# Side-chain swaps in a nanobody modelled against a radical SAM protein

The target is a radical SAM protein from Planctomycetota.

Target sequence: MADISLKSGGCIKFDLKAYDEGLNRALCGVTNKRTLENFERLSFYIKKRPVPPFLVASTLLVPGYVDEQEVEYLAKFIASLDRNIPYSLLAFYPHFYMDDLPTTSRMHALRCQDIARGAGLKHVRIGNVHLLGDAY

Starting nanobody, numbered sequentially and not by an antibody scheme: QVQLQESGGGLVQAGGSLRLSCAASGTISSRLRIGWYRQAPGKERELVAGIGRFGSTEYADSVKSRFTISRDNAKNTVYLQMNSLKPEDTAVYYCAAKTFEDVTGNYWGQGTQVTVSS

Backbone model:
């Protein structure tokens, strides 16, 4: 609820971890089906409103898990709904449960940004840029 | 490539019903969004109903509550059930799909004529 009230007119943010169901289960233990269904449904509803709330998507670039192909699938899915939905590619920093992974590579994030823009998305940014590395 | 084949059009009296079918090549999971559009003579093509990859539906205001879009994954087919038809529903109806191979445009069927007599 606080996230919806943080911006004038409302902002609904979705964390789209993966497009592939198996990968989503590997990353967070649950299916992505409901999340993707809700994102899709809300995008159709928002398009019919005269002053819609902002729908925003983000994806955490987990090294070795969220590759360029996954970003391409997510970006094409989002673009098929609305090319104006902002999409943030977030740099990953290792935590206790995934501390054997590097931080997101700068080159990987830049390639993913190009891929998402090539899929037709108009607003693609890389978040947490201070965490980017070059381990891969 | 995706190939789309519409069927089920025809002539029907006002108040009647028709069910349109759109058979698609390939698996339905490769398609991101499928829609029914219509075009009356001298008018622009307009979206009538759409169904997304995950089953969400949308409708033009002019057909809301009268038309229902649905899909049968086993048959790779999308349906448009049209009830309470009106003469203003007369048009060529087209099936269109967005796919992972090309999300920027639509793959279009050949169209099927629907004529509603008064």
């Amino acid at each position: 609820m606080a996230d919806i009230s943080l911006k004038s007119g409302g902002c609904i943010k979705f964390d789209l971890k993966a497009y592939d169901e198996g990968l989503n289960r590997a990353l967070c233990g649950v299916t992505n089906k409901r999340t993707l269904e809700n994102f899709e449904r809300l995008s159709f509803y928002i398009k019919k409103r005269p002053v819609p709330p902002f729908l925003v998507a983000s994806t955490l670039l987990v090294p070795g898990y969220v590759d360029e192909q996954e970003v391409e699938y997510l970006a094409k899915f989002i673009a098929s709904l609305d090319r104006n939905i902002p999409y943030s590619l977030l740099a990953f920093y290792p935590h206790f449960y995934m501390d054997d992974l590097p931080t997101t590579s700068r080159m990987h994030a830049l390639r993913c940004q190009d891929i998402a823009r090539g899929a037709g998305l108009k607003h693609v940014r890389i978040g947490n840029v201070h965490l980017l590395g070059d381990a891969y | 490539q995706v190939q789309l084949q519409e069927s089920g059009g025809g002539l029907v009296q006002a108040g009647g019903s028709l069910r349109l079918s759109c058979a698609a090549s390939g698996t339905i999971s490769s398609r991101l969004r499928i829609g029914w559009y219509r075009q009356a003579p001298g008018k622009e093509r307009e979206l009538v109903a759409g169904i997304g990859r995950f089953g969400s539906t949308e409708y033009a205001d002019s057909v809301k509550s009268r038309f229902t879009i649905s899909r049968d994954n086993a048959k790779n087919t999308v349906y448009l059930q049209m009830n309470s038809l009106k003469p203003e529903d007369t048009a060529v109806y087209y099936c269109a799909a967005k796919t992972f191979e090309d999300v920027t445009g639509n793959y279009w069927g050949q169209g099927t004529q629907v004529t509603v007599s008064s």

Every structure and binding effect described here is computed, and none has been measured.

## 1. R53D and F54E

All told, this CDR2 mutant is predicted to bind far more weakly than the starting design, our initial reference, and it cannot be placed reliably on the target. In the reference, the binder's Arg53 hydrogen-bonds to target Tyr19, while its Phe54 lies against target Leu36, Glu37, Glu40 and Phe77. Both also donate or accept a backbone hydrogen bond with Glu40. The swaps bring acids toward an already acidic helix and remove a ring from a partly hydrophobic site. Either could plausibly do the damage, and neither is kept.

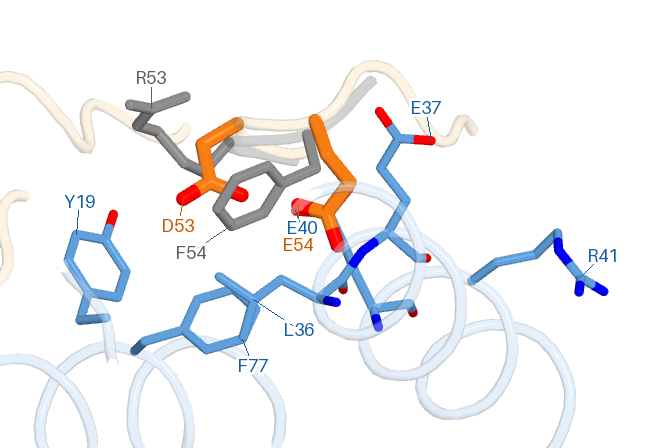
R53D and F54E laid onto the earlier pose near target Tyr19, Leu36, Glu37, Glu40 and Phe77, with old side chains gray, new ones orange and target residues blue. Each close-up shows one of several predicted models, with close polar atoms joined by dashes; only those that persist from model to model count as bonds in the text.

## 2. F54Y and T57I

In this model, the pair appears to leave the binder much worse at binding, again without a dependable pose. Tyrosine keeps the ring at binder position 54 but adds a hydroxyl, which may be awkward to bury near target Leu36 and Phe77. The binder's Thr57 only grazes target Phe44, though isoleucine there could disturb CDR2 itself. We cannot separate the two effects, and the reference stands.

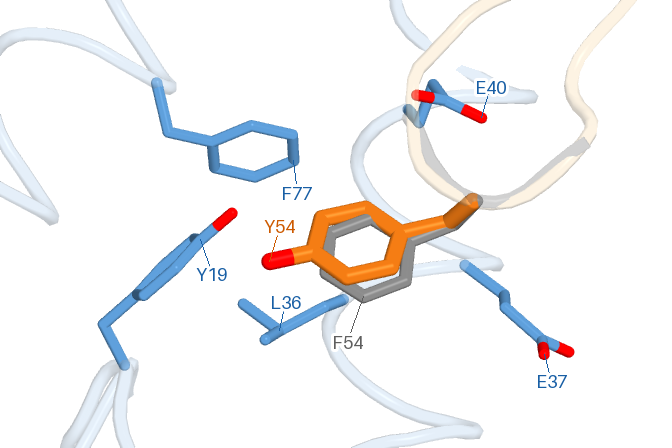
F54Y laid onto the earlier pose among target Tyr19, Leu36, Glu37, Glu40 and Phe77.

## 3. S56F and V103I

According to the prediction, this mutant binds far worse than the reference and has no trustworthy docking position. The binder's Ser56 nestles against target Glu40, Arg41 and Phe44, hydrogen-bonding to Glu40 and to the backbone of Arg41. A phenyl ring probably needs more room than that spot offers. In CDR3, Val103 already touches target Lys76, Ala79, Ser80 and Ala119, so its extra carbon may add crowding too. Both swaps are dropped.

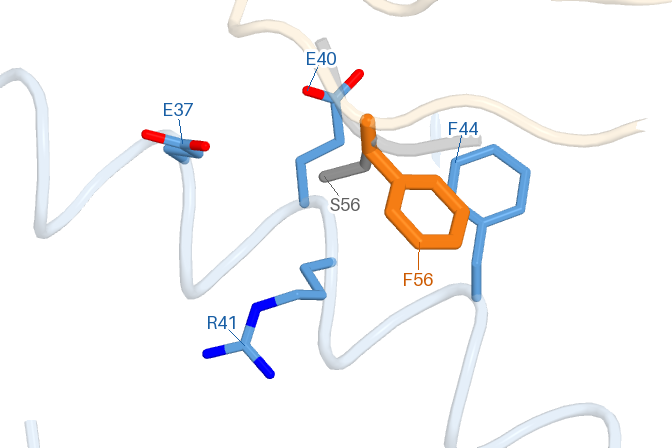
S56F beside target Glu37, Glu40, Arg41 and Phe44.

## 4. L32I and G52Y

Overall, predicted binding is far weaker with these swaps, and the pose becomes uncertain. The binder's Leu32, in CDR1, rests on target Lys76, Phe77 and Ser80, and isoleucine moves its branch point closer to the backbone. Gly52, in CDR2, only brushes target Glu40 and Phe44, so tyrosine adds a whole ring where there is no side chain. That is the more drastic change, but this mutant alone cannot assign blame. The reference is unchanged.

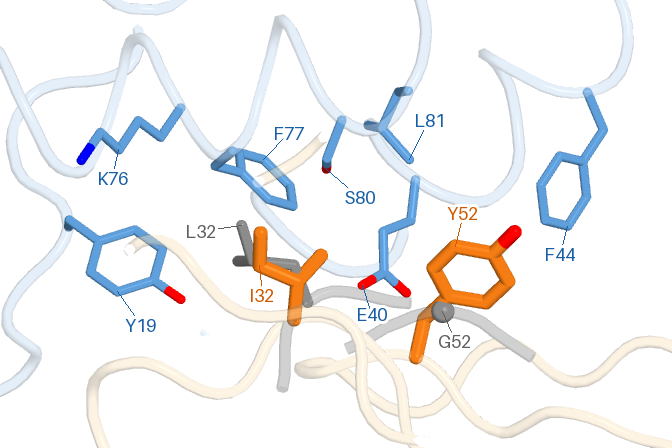
L32I and G52Y with target Tyr19, Glu40, Phe44, Lys76, Phe77, Ser80 and Leu81.

## 5. G52L

In the model, G52L by itself leaves the binder much poorer at binding, with no reliable pose to inspect. The light contact of binder Gly52 with target Glu40 and Phe44 might suggest a gap worth filling. More likely, glycine lets CDR2 approach the helix closely or adopt the shape its neighbours need. Gly52 stays.

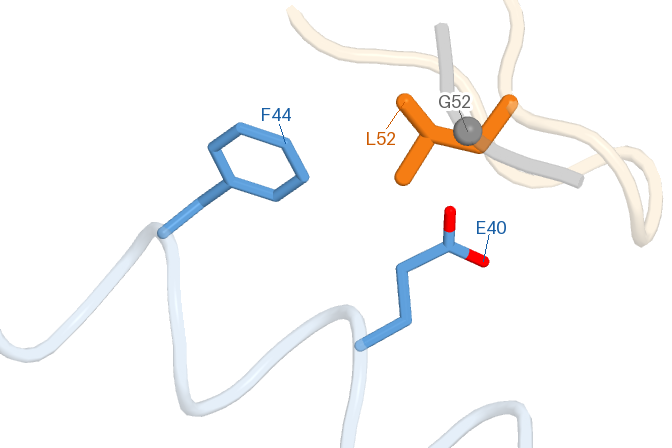
G52L next to target Glu40 and Phe44.

## 6. S30T and V103P

The prediction has this mutant binding better than the reference. Binder position 30, in CDR1, makes no lasting target contact as either serine or threonine. Pro103 keeps valine's contact with target Lys76 but gives up those with Ala79, Ser80 and Ala119. Meanwhile its neighbour Thr104 settles against target Ala79 and Arg83.

Proline restricts the backbone and may hold CDR3 in a shape that presents Thr104, although an indirect contribution from Thr30 cannot be excluded. Both swaps go into the new reference.

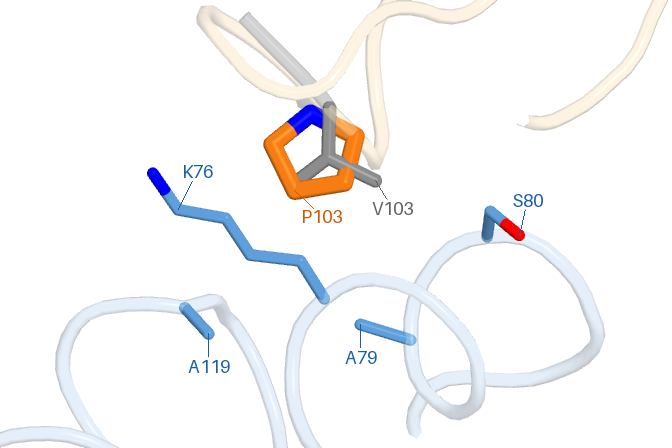
V103P with target Lys76, Ala79, Ser80 and Ala119.

## 7. S56T and T104L

All told, this mutant is expected to bind more weakly. The binder's Thr56 retains serine's contacts with target Glu40, Arg41 and Phe44, except for the hydrogen bond to the Arg41 backbone. Leu104 meets target Ala79 and Arg83 just as threonine does.

Further away, binder Arg33 loses its hydrogen bond to the backbone of target Ser80, and framework Asp61 loses its salt bridge to target Lys48. Such scattered losses suggest that the added bulk at one site or both shifts the binder a little. Neither swap is retained.

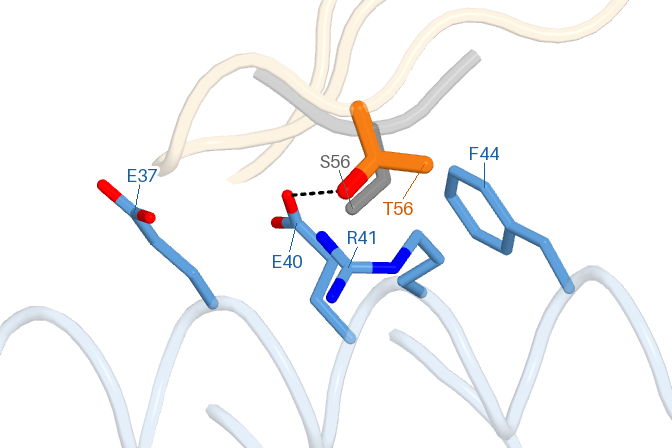
S56T against target Glu37, Glu40, Arg41 and Phe44.

## 8. S56A

In this model, S56A appears to make the binder better at binding the target. Alanine gives up the hydroxyl's hydrogen bonds to target Glu40 and the Arg41 backbone. It keeps its own backbone bond to Glu40 and still fits against Glu40, Arg41 and Phe44.

A buried hydroxyl has to repay the cost of shedding water, and here it may not do so. A plain methyl group seems to suit the space better. Ala56 joins the reference.

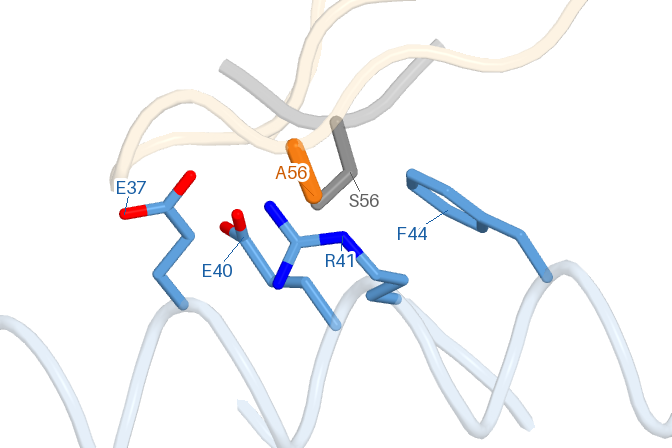
S56A against target Glu37, Glu40, Arg41 and Phe44.

## 9. G52S

According to the prediction, the G52S mutant binds far worse than the reference, and no convincing pose emerges. Serine is a small addition near target Glu40 and Phe44, yet it fares as leucine does. This suggests that binder position 52 needs something particular to glycine, either its backbone freedom or its complete lack of a side chain. The swap is discarded.

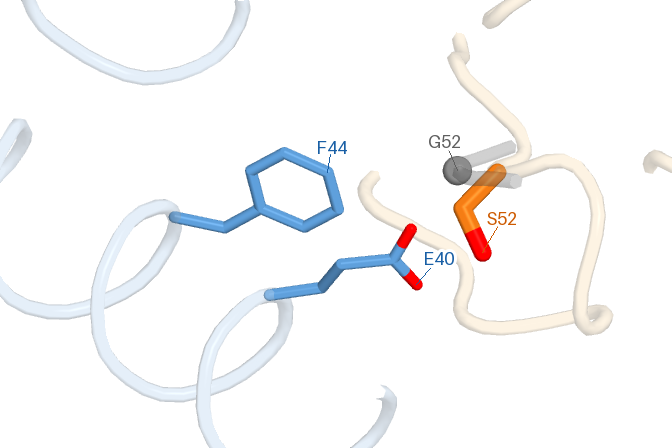
G52S laid onto the earlier pose near target Glu40 and Phe44.

## 10. F54W and G55T

Taken together, these swaps give much weaker predicted binding. The binder's Trp54 keeps the contacts with target Leu36, Glu37, Glu40 and Phe77 and reaches Lys33, but loses the touch on Tyr19 that Phe54 makes in the current reference. Thr55 adds a contact with target Glu37 and a hydrogen bond to Arg41. Both positions keep their backbone bonds to Glu40.

The contacts do not explain so large a drop. Strain from the bigger ring, or from replacing a loop glycine with a branched residue, is a possibility. The reference holds.

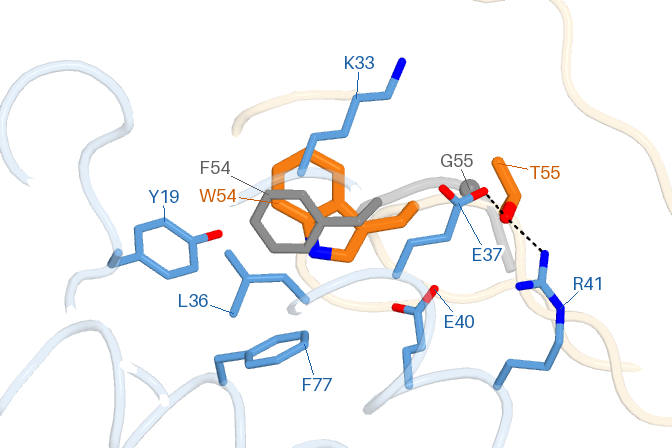
F54W and G55T with target Tyr19, Lys33, Leu36, Glu37, Glu40, Arg41 and Phe77.

## 11. G52Y and E58K

The model leaves this mutant far worse at binding than the reference. This time the binder's Tyr52 does find a place, against target Glu40, Phe44 and Leu81, and Lys58 leans on Phe44 as glutamate does. However, binder Arg33 moves away from target Phe44 and Lys47, and binder Tyr59 loses its backbone hydrogen bond to target Lys48.

The new ring appears to gain its contacts by displacing others. Lys58 also puts a positive charge near target Lys47, the salt-bridge partner of Glu58 in the starting design, so both swaps may contribute. Neither goes forward.

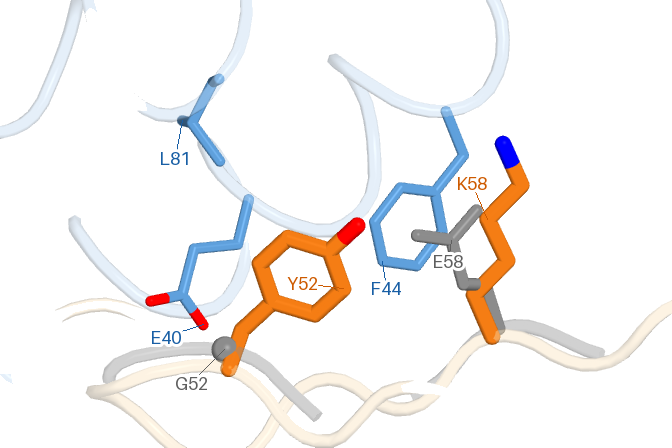
G52Y and E58K with target Glu40, Phe44 and Leu81.

## 12. R33W

By the prediction, the R33W mutant binds better than the reference. In CDR1, the binder's Arg33 lies against target Phe44 but holds its positive charge close to target Lys47. Tryptophan keeps the Phe44 contact and removes that pairing of like charges. The gain probably reflects less repulsion, a better aromatic partner for Phe44, or both. Trp33 becomes part of the reference.

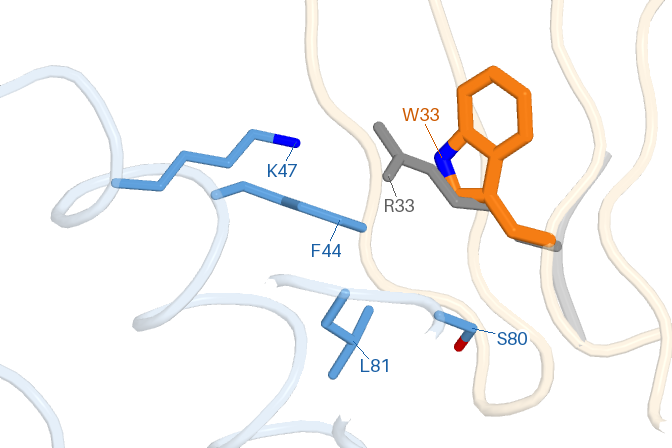
R33W with target Phe44, Lys47, Ser80 and Leu81.

## 13. E101R

All told, the E101R mutant is predicted to bind about as well as the reference. Binder position 101 is in CDR3, but neither glutamate nor arginine makes a persistent contact with the target. The side chain presumably faces solvent, where even a charge reversal matters little. Glu101 remains.

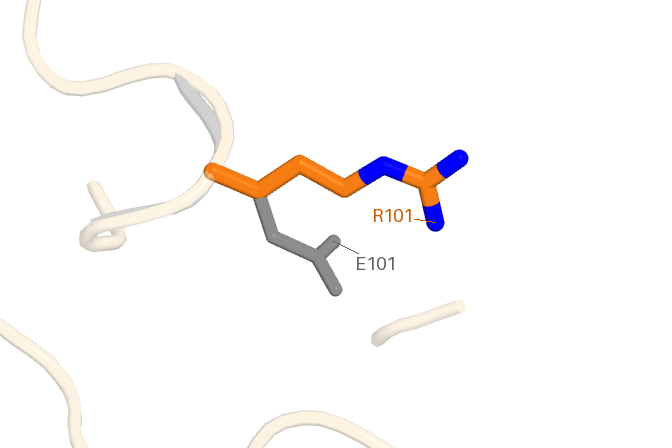
E101R, with no target residue close enough to be drawn.

## 14. P103M

In this model, P103M appears to leave the binder much worse at binding. In the current reference, binder Pro103 touches target Lys76 and Ser80. Methionine keeps both and adds Ala79, but the neighbouring Thr104 loses its hold on target Ala79 and Arg83.

Thr104 thus engages the target with proline at 103, but not with valine or methionine. That supports the idea that proline's value lies in shaping the loop. Pro103 stays.

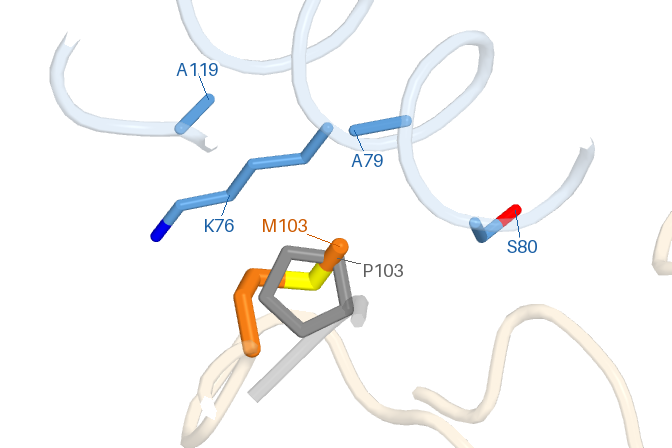
P103M with target Lys76, Ala79, Ser80 and Ala119.

## 15. A56S

According to the prediction, restoring serine gives weaker binding than the reference. The binder's Ser56 hydrogen-bonds to target Glu40 and to the backbones of Glu37 and Arg41, while keeping all of alanine's contacts. Even so, alanine comes out ahead, now with Trp33 present as well. The extra bonds apparently do not cover the cost of burying the hydroxyl, and Ala56 is kept.

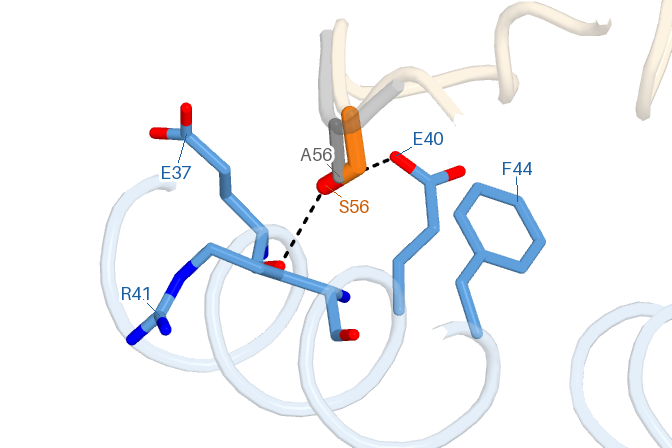
A56S against target Glu37, Glu40, Arg41 and Phe44.

## The resulting design

The best design is the mutant 12 reference, carrying S30T, R33W, S56A and V103P. It is predicted to bind far better than the starting nanobody, and its interface is modelled with confidence.

Final sequence: QVQLQESGGGLVQAGGSLRLSCAASGTISTRLWIGWYRQAPGKERELVAGIGRFGATEYADSVKSRFTISRDNAKNTVYLQMNSLKPEDTAVYYCAAKTFEDPTGNYWGQGTQVTVSS

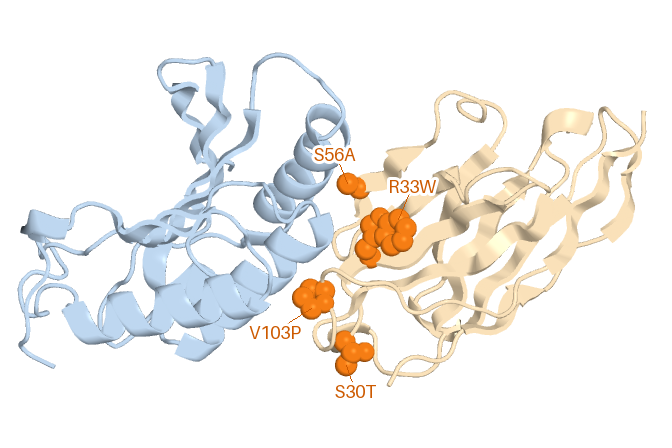
The whole final complex, with the target pale blue, the binder pale orange and the side chains that differ from the start as orange spheres.

## What this target wants from a binder

The predictions favor a compact CDR2 held close to the target helix bearing Glu40, with binder residues 53 to 56 hydrogen-bonding to that glutamate through their backbone. Position 52 does best as glycine and position 56 as alanine. Phe54 supplies a ring for the patch around target Tyr19, Leu36 and Phe77. Every mutant that replaces it fares much worse, though always alongside a second swap.

Around target Phe44 and Lys47, the predictions favor an uncharged aromatic residue, Trp33, with Glu58 available for a salt bridge to the lysine. Along the helix bearing target Lys76 and Ser80, the binder presents Leu32, Lys98 and Phe100, the last also reaching Tyr19 and Tyr73. Proline is preferred at binder position 103, apparently because it lets Thr104 meet target Ala79 and Arg83.

The modelled results argue against a side chain at binder position 52, a hydroxyl or added bulk at 56, positive charge near target Lys47, and a long flexible residue at 103. Extra contacts alone are a poor guide here, since several mutants gain them and still lose predicted affinity.